# Changing a nanobody at the surface of a Nevskia epoxide hydrolase family protein

The target is a limonene-1,2-epoxide hydrolase family protein from Nevskia, possibly a single domain of it. The site is mostly helical, mixing exposed nonpolar side chains with small polar and charged ones. All structures and binding outcomes here are computed, and none is measured.

Target sequence: MTAQQTVEAFIANWPKADRFYPCVREYFTADCLYENIGVSKTTGPEEAIAWFTMMSTQLPFVSIDVDMLAIAAVGDTVLTERIDYLKDKDGNTLLTIPLMGIFKLRDGKICEWRDYFDTTPFKG

Starting nanobody: QVKLEESGGGLVQAGRSLRLSCAASEHLFNKDFMGWFRQAPGKERESVAVIVWDSGATSYADSVKGRFTISRDNAKKTLYLQMNSLKPEDTAVYYCAAMDEDNIGNPSWGQGTQVTVSS

Co-folded model of the target and the binder:
């Protein structure tokens, strides 16, 4: 799979509540750097899952629908423009996040993921 | 059915420390997420710290990073919260919670333990 196809396959898991956490373990390298710029940084899949779990207790999302507005690859770097819709168990949208995201791949897995977005709602 | 029981709360002077414990009945510690949550008067309940039980990976609210430490003892099926450098803003009822990946957002809750930090 290309780097772009790998990122598309990763994100395709997010709308499915039973796939959201397993796909993080499946697609991340053990040392994957995951950053929400200005909000959080984690290393490896288990720290990312701990952060998602903490966020879900404040905002009880179980899945993320994605509107992929643009996607492009430069070698093993994939650039995405997205709108992420955080959904609760009933399918209601809890938060809508327009963002730019960068993924870097190594050996067919994601080793770096950075999302850039308006952090004002997260700073309180 | 999981039963969670918090202990270790009390009245403490600002700048001091407390350690909270949460004892669980036997069923959740191998696959589950556990966490500490708190609710101050007139405010919504907020997460304080979460631990992934198997790996020990943790996440903390920004307001407590560097001061609070979540930990676990698998043999005792006990979750801990070490709270250092306590501030009046930390005054709340503290709750232990357990959840699994399939039920994030619908945790099992303890009864809560009051922590009061005086200036």

Numbering runs sequentially along each chain, without an antibody scheme. All three CDR loops reach the target, and the binder's framework residues Phe37 and Ser47 meet target Thr57. Each design is compared with the reference, the best so far, initially the starting nanobody.

## Design 1: V52Y, S55A, S59P

In CDR2, Val52 rests on target Ala50, Ser55 on target Glu46, and Ser59 on target Ala50 and Met54. When these changes enter the reference, predicted binding is greatly weakened.

No reliable pose emerges. Tyrosine may be too large for the space over Ala50, and proline may distort the binder's backbone. The reference stays.

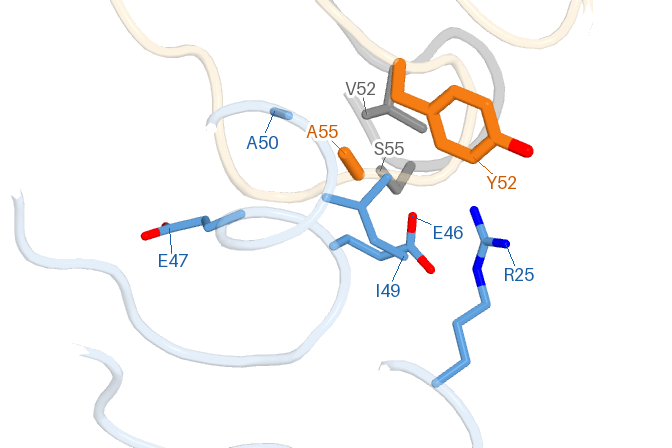
V52Y and S55A overlaid on the reference pose near target Glu46 and Ala50, with old side chains gray, new ones orange and target residues blue. In every panel, a dashed line is a polar contact in that particular model; a bond that most other predictions lack is treated as absent in the text.

## Design 2: V52Y, S55N, E101Y

Val52 and Ser55 touch target Ala50 and Glu46, while CDR3's Glu101 lies against target Tyr21 and forms a salt bridge with target Arg25. These changes likely disfavor complex formation strongly.

The binder cannot be placed with confidence. V52Y is shared with the previous design, which makes crowding a suspect, though an unproven one. The changes are dropped.

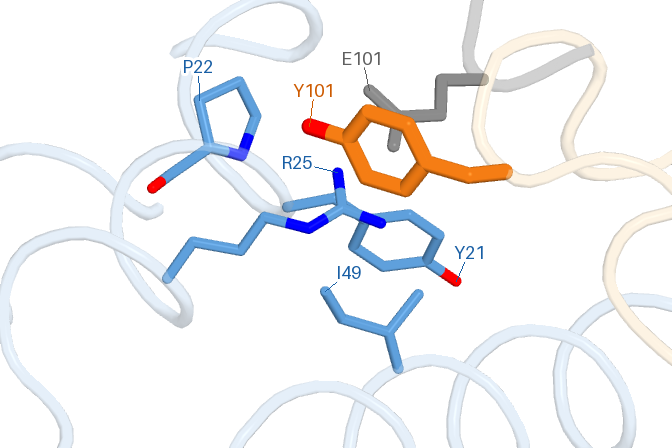
E101Y beside target Tyr21, Pro22 and Arg25.

## Design 3: A57L, T58N, M99L

CDR2's Ala57 sits against target Glu46 and Glu47, Thr58 grazes target Ala50, and CDR3's Met99 meets target Thr57. Here is what the changes do: they sharply lower predicted affinity.

The pose is uncertain. A bulky, nonpolar leucine may fit poorly beside the target's glutamates, where alanine needs little room. The reference stays.

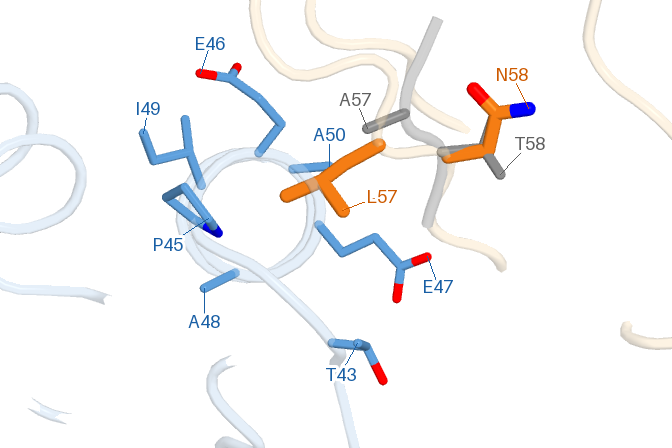
A57L and T58N overlaid on the reference pose near target Glu46, Glu47 and Ala50.

## Design 4: F33M, V50I, S55D

CDR1's Phe33 covers target Tyr21, Ile49 and Thr53. In CDR2, Val50 touches target Thr53 and Met54, and Ser55 touches target Glu46. With the changes introduced, computed affinity falls steeply.

No dependable complex is predicted. Methionine lacks the ring's flat surface, and aspartate could repel Glu46. Nothing is kept.

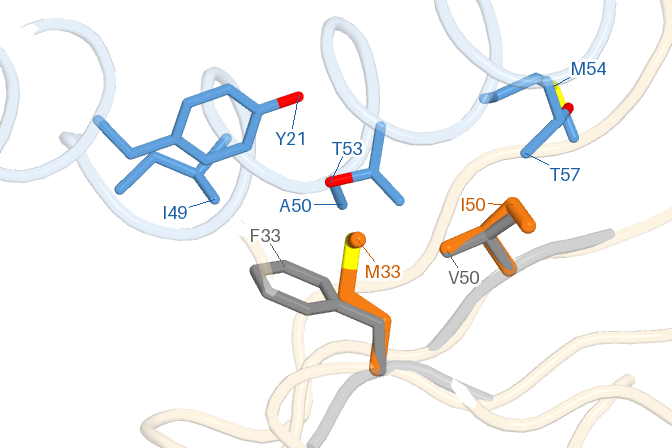
F33M and V50I overlaid on the reference pose near target Tyr21, Ile49, Thr53 and Met54.

## Design 5: K31Y, E101I, N103D

Lys31 in CDR1 and Asn103 in CDR3 make no lasting target contact, while Glu101 touches target Tyr21 and pairs with target Arg25. Per the model, binding moves upward from the reference.

Tyr31 still has no steady partner, and Asp103 only brushes target Lys89. Ile101 keeps Tyr21 but gives up the salt bridge. Binder Phe33 loses target Ile49, and binder Ile104 loses Tyr21. Attraction between Asp103 and Lys89 might help, but the contacts do not explain the gain. This design becomes the reference.

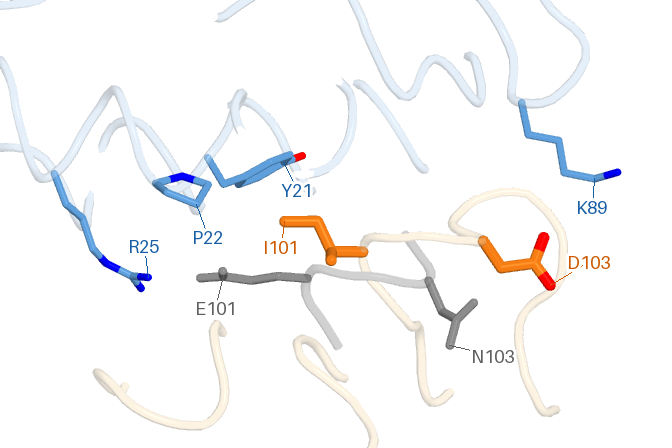
E101I and N103D with target Tyr21, Arg25 and Lys89.

## Design 6: V50Q, S59T, N106Y

Val50 touches target Thr53 and Met54, Ser59 touches target Ala50 and Met54, and CDR3's Asn106 skims target Lys89. When these changes are introduced, modelled binding is much weaker.

There is no trustworthy pose to inspect. Glutamine is longer and more polar than valine, and may suit the surface around Met54 poorly. The reference remains design 5.

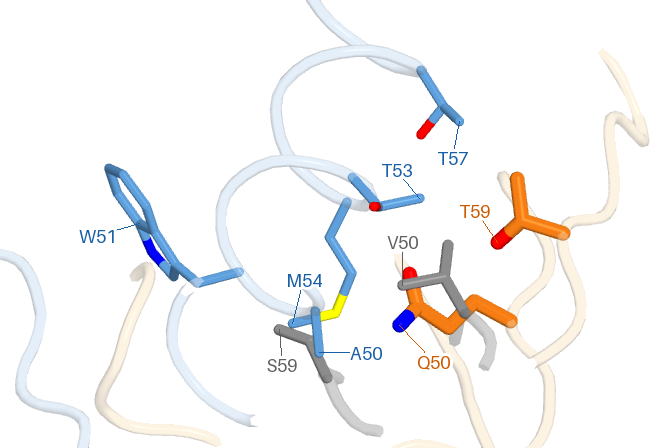
V50Q and S59T near target Ala50, Thr53 and Met54.

## Design 7: I101E, G105N, N106D

In CDR3, Ile101 rests on target Tyr21, Gly105 has no steady contact, and Asn106 skims target Lys89. The changes likely favor complex formation by a large margin.

Glu101 keeps Tyr21 and restores the salt bridge with target Arg25. Asn105 hydrogen-bonds to the side chain and backbone of target Ser56 and leans on target Pro60, while Asp106 has no regular partner. Binder Phe33 regains target Ile49 and binder Ile104 regains Tyr21, although binder Met99 leaves target Thr57.

An amide can both donate and accept hydrogen bonds, so Asn105 plausibly anchors the loop where glycine offers no side chain. Its share cannot be separated from that of the other changes. This is the new reference.

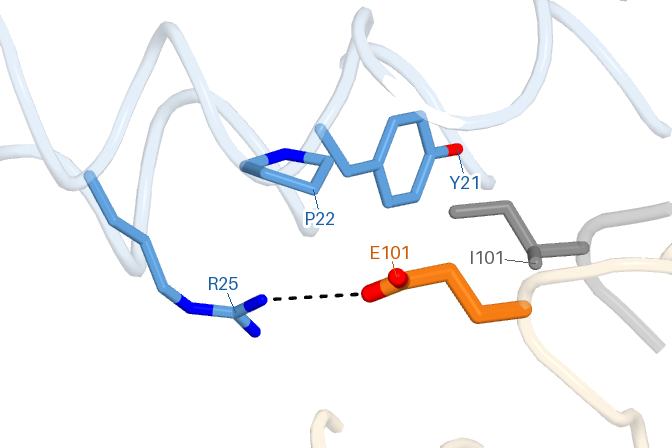
I101E beside target Tyr21, Pro22 and Arg25.

## Design 8: S55N, A57L, N105P

Ser55 now hydrogen-bonds to target Glu46, Ala57 meets target Glu46 and Glu47, and Asn105 engages target Ser56 and Pro60. The effect of these changes is to lower predicted affinity drastically.

The binder's position is unresolved. Proline cannot donate a hydrogen bond to Ser56, and the larger CDR2 side chains may crowd the glutamates. Design 7 stays.

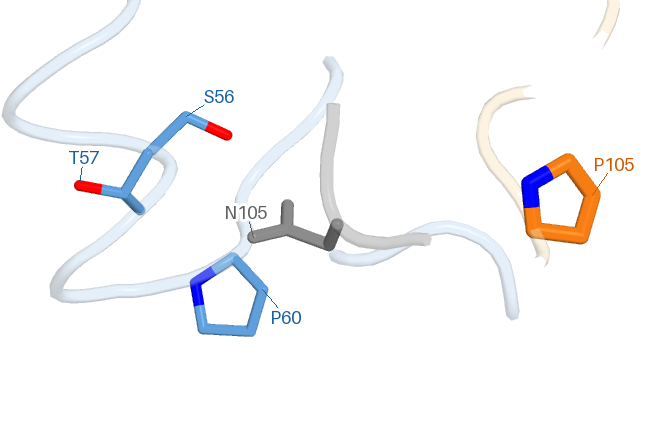
N105P overlaid on the reference pose near target Ser56, Thr57 and Pro60.

## Design 9: F33H, A57I, S59L

Phe33 covers target Tyr21, Ile49 and Thr53, Ala57 meets target Glu46 and Glu47, and Ser59 touches target Ala50. With the changes in place, expected affinity falls a long way.

No convincing pose results. Histidine makes the ring more polar, while isoleucine and leucine add bulk where CDR2 may have little room. None is carried forward.

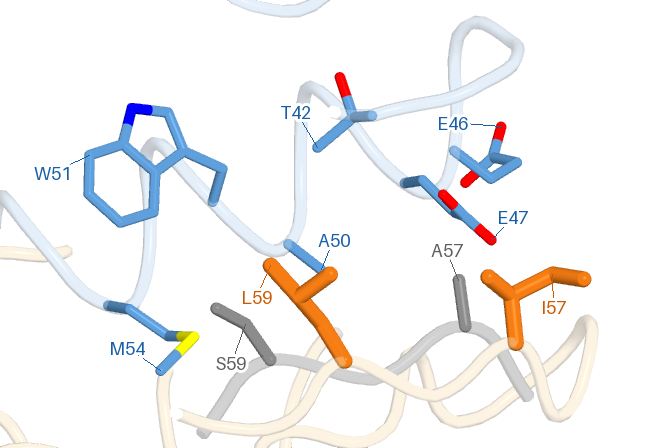
S59L and A57I near target Glu46, Glu47, Ala50 and Met54.

## Design 10: F33M, S55D, I104L

Phe33 spans target Tyr21, Ile49 and Thr53, Ser55 bonds to target Glu46, and CDR3's Ile104 nestles among target Tyr21, Thr53 and Ser56. Per the model, binding moves far downward.

Met33 retains only Thr53, and Leu104 only Tyr21. Asp55 stays against Glu46 without the hydrogen bond, putting like charges together. Binder Ser47 gains target Gln58 and a hydrogen bond to the backbone of target Met54, and binder Met99 reaches Thr53, apparently without compensating. Side-chain shape seems to matter, since even isoleucine's isomer covers less here. The reference stays.

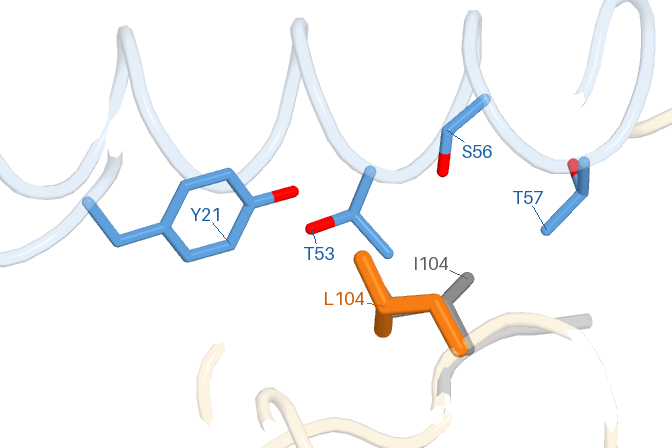
I104L with target Tyr21, Thr53 and Ser56.

## Design 11: F33H, I104T, N105Y

Phe33 and Ile104 share target Tyr21 and Thr53. Phe33 also reaches target Ile49, Ile104 reaches target Ser56, and Asn105 engages Ser56 and target Pro60. When the changes are introduced, predicted binding is severely weakened.

His33 touches and hydrogen-bonds to Thr53 but loses Tyr21 and Ile49. Thr104 bonds to Tyr21 and Ser56 and still touches Thr53. Tyr105 spreads over target Pro60, Val62 and Lys89 without bonding to Ser56. The new hydrogen bonds probably do not repay the lost nonpolar burial and asparagine anchor. The changes are dropped.

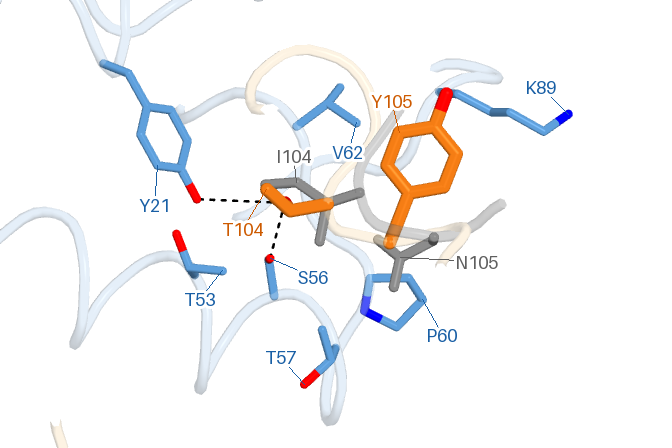
I104T and N105Y with target Tyr21, Ser56, Pro60, Val62 and Lys89.

## Design 12: S59Y, E101D, N105L

Ser59 touches target Ala50, Glu101 meets target Tyr21 and Arg25, and Asn105 meets target Ser56 and Pro60. These changes likely disfavor complex formation heavily.

Tyr59 finds room against target Thr42, Ala50, Trp51 and Met54, so a large residue can fit there. However, Asp101 loses the salt bridge and only grazes Tyr21, probably because it is shorter. Leu105 keeps Pro60 but cannot bond to Ser56. The CDR3 losses may outweigh the broader CDR2 contact. Design 7 stays.

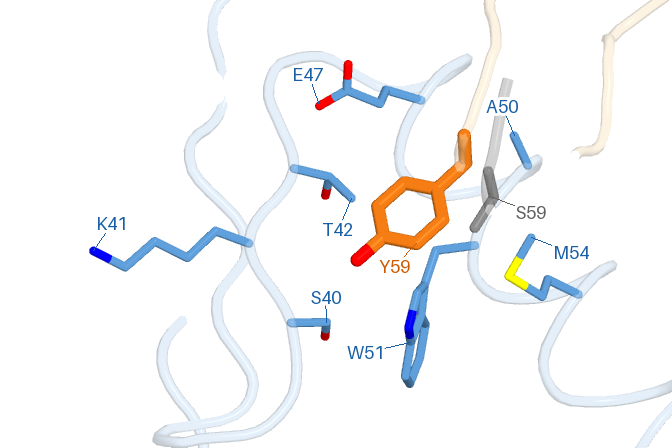
S59Y near target Thr42, Ala50, Trp51 and Met54.

## Design 13: V52Y, S59D, N105L

Val52 and Ser59 both rest on target Ala50, and Asn105 engages target Ser56 and Pro60. What these changes do is lower computed affinity substantially.

The model finds no credible arrangement. Bulk and charge arrive together beside Ala50 while the amide that bonds to Ser56 disappears, and any of these could contribute. Nothing is kept.

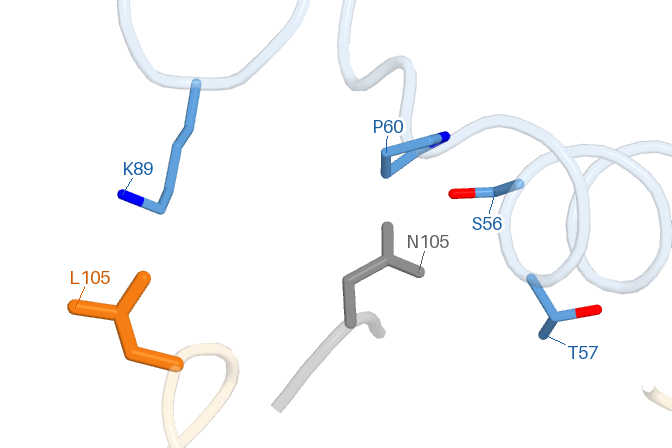
N105L overlaid on the reference pose near target Ser56, Pro60 and Lys89.

## Design 14: F33W, T58K, E101D

Phe33 covers target Tyr21, Ile49 and Thr53, Thr58 grazes target Ala50, and Glu101 meets target Tyr21 and Arg25. With the changes introduced, predicted affinity drops sharply.

Trp33 touches Thr53 and target Thr57 but leaves Tyr21 and Ile49. Lys58 remains marginal, Asp101 has no steady contact, and binder Ile104 loses Tyr21 and target Ser56. The larger ring and shorter acid may together unsettle the cluster around Tyr21. The reference stays.

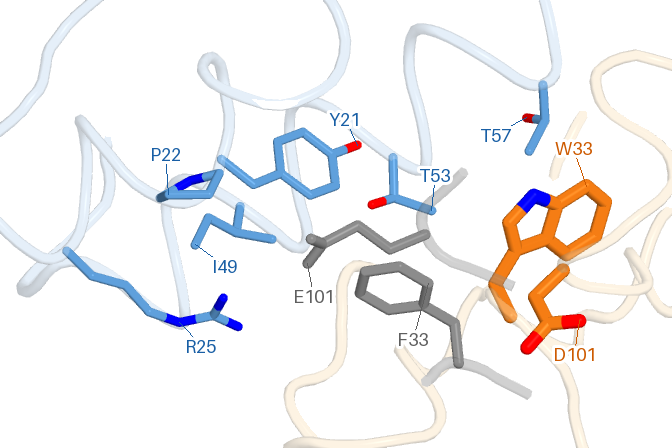
F33W and E101D with target Tyr21, Arg25, Ile49, Thr53 and Thr57.

## Design 15: F33Y, T58Q, S59L

Phe33 covers target Tyr21, Ile49 and Thr53, while Thr58 grazes target Ala50 and Ser59 rests on it. Per the model, binding moves far below the reference.

No pose is well supported. Tyrosine's hydroxyl may be awkward to bury near Ile49, though the CDR2 changes could equally be responsible. The changes are dropped.

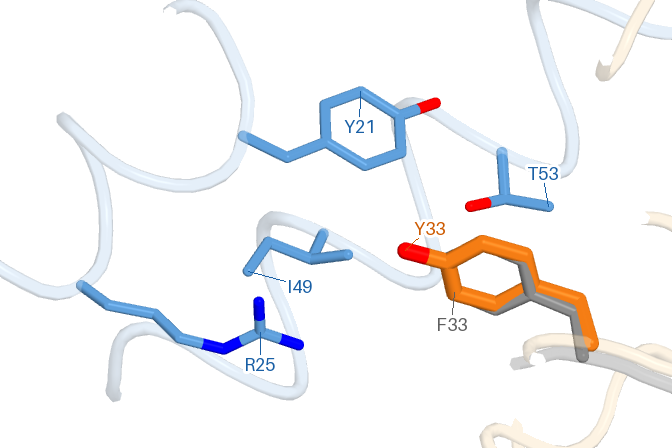
F33Y near target Tyr21, Ile49 and Thr53.

## The best design

Design 7 is the best overall, with a confidently modelled interface and much stronger predicted binding than the start. It carries K31Y, N103D, G105N and N106D, with position 101 back to glutamate.

Final sequence: QVKLEESGGGLVQAGRSLRLSCAASEHLFNYDFMGWFRQAPGKERESVAVIVWDSGATSYADSVKGRFTISRDNAKKTLYLQMNSLKPEDTAVYYCAAMDEDDINDPSWGQGTQVTVSS

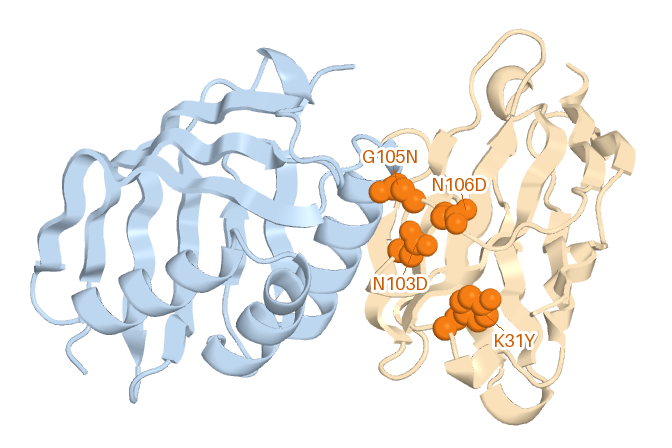
The final complex, with the target pale blue, the binder pale orange and side chains that differ from the start as orange spheres.

## What this target wants

Every design combines changes, so preferences at single positions are inferences.

The predictions favor a nonpolar cluster around target Tyr21 and Thr53, made by binder Phe33 and Ile104. They favor a short amide, binder Asn105, bonding to target Ser56 beside Pro60. Binder Glu101 reaches target Arg25 where aspartate does not, although design 5 improves without that salt bridge.

In the binder's CDR2, they favor compact residues: Val50, Val52 and Ser59 over target Ala50, and Ser55 and Ala57 beside target Glu46, with the serine supplying a hydrogen bond. Framework Phe37 and Ser47 complete the interface at target Thr57.

The predictions discourage replacing binder Phe33, Ile104 or Asn105, adding bulk at binder positions 52 and 57, and placing an acid against target Glu46. New contacts do not appear to compensate when those around target Tyr21 and Ser56 are lost together.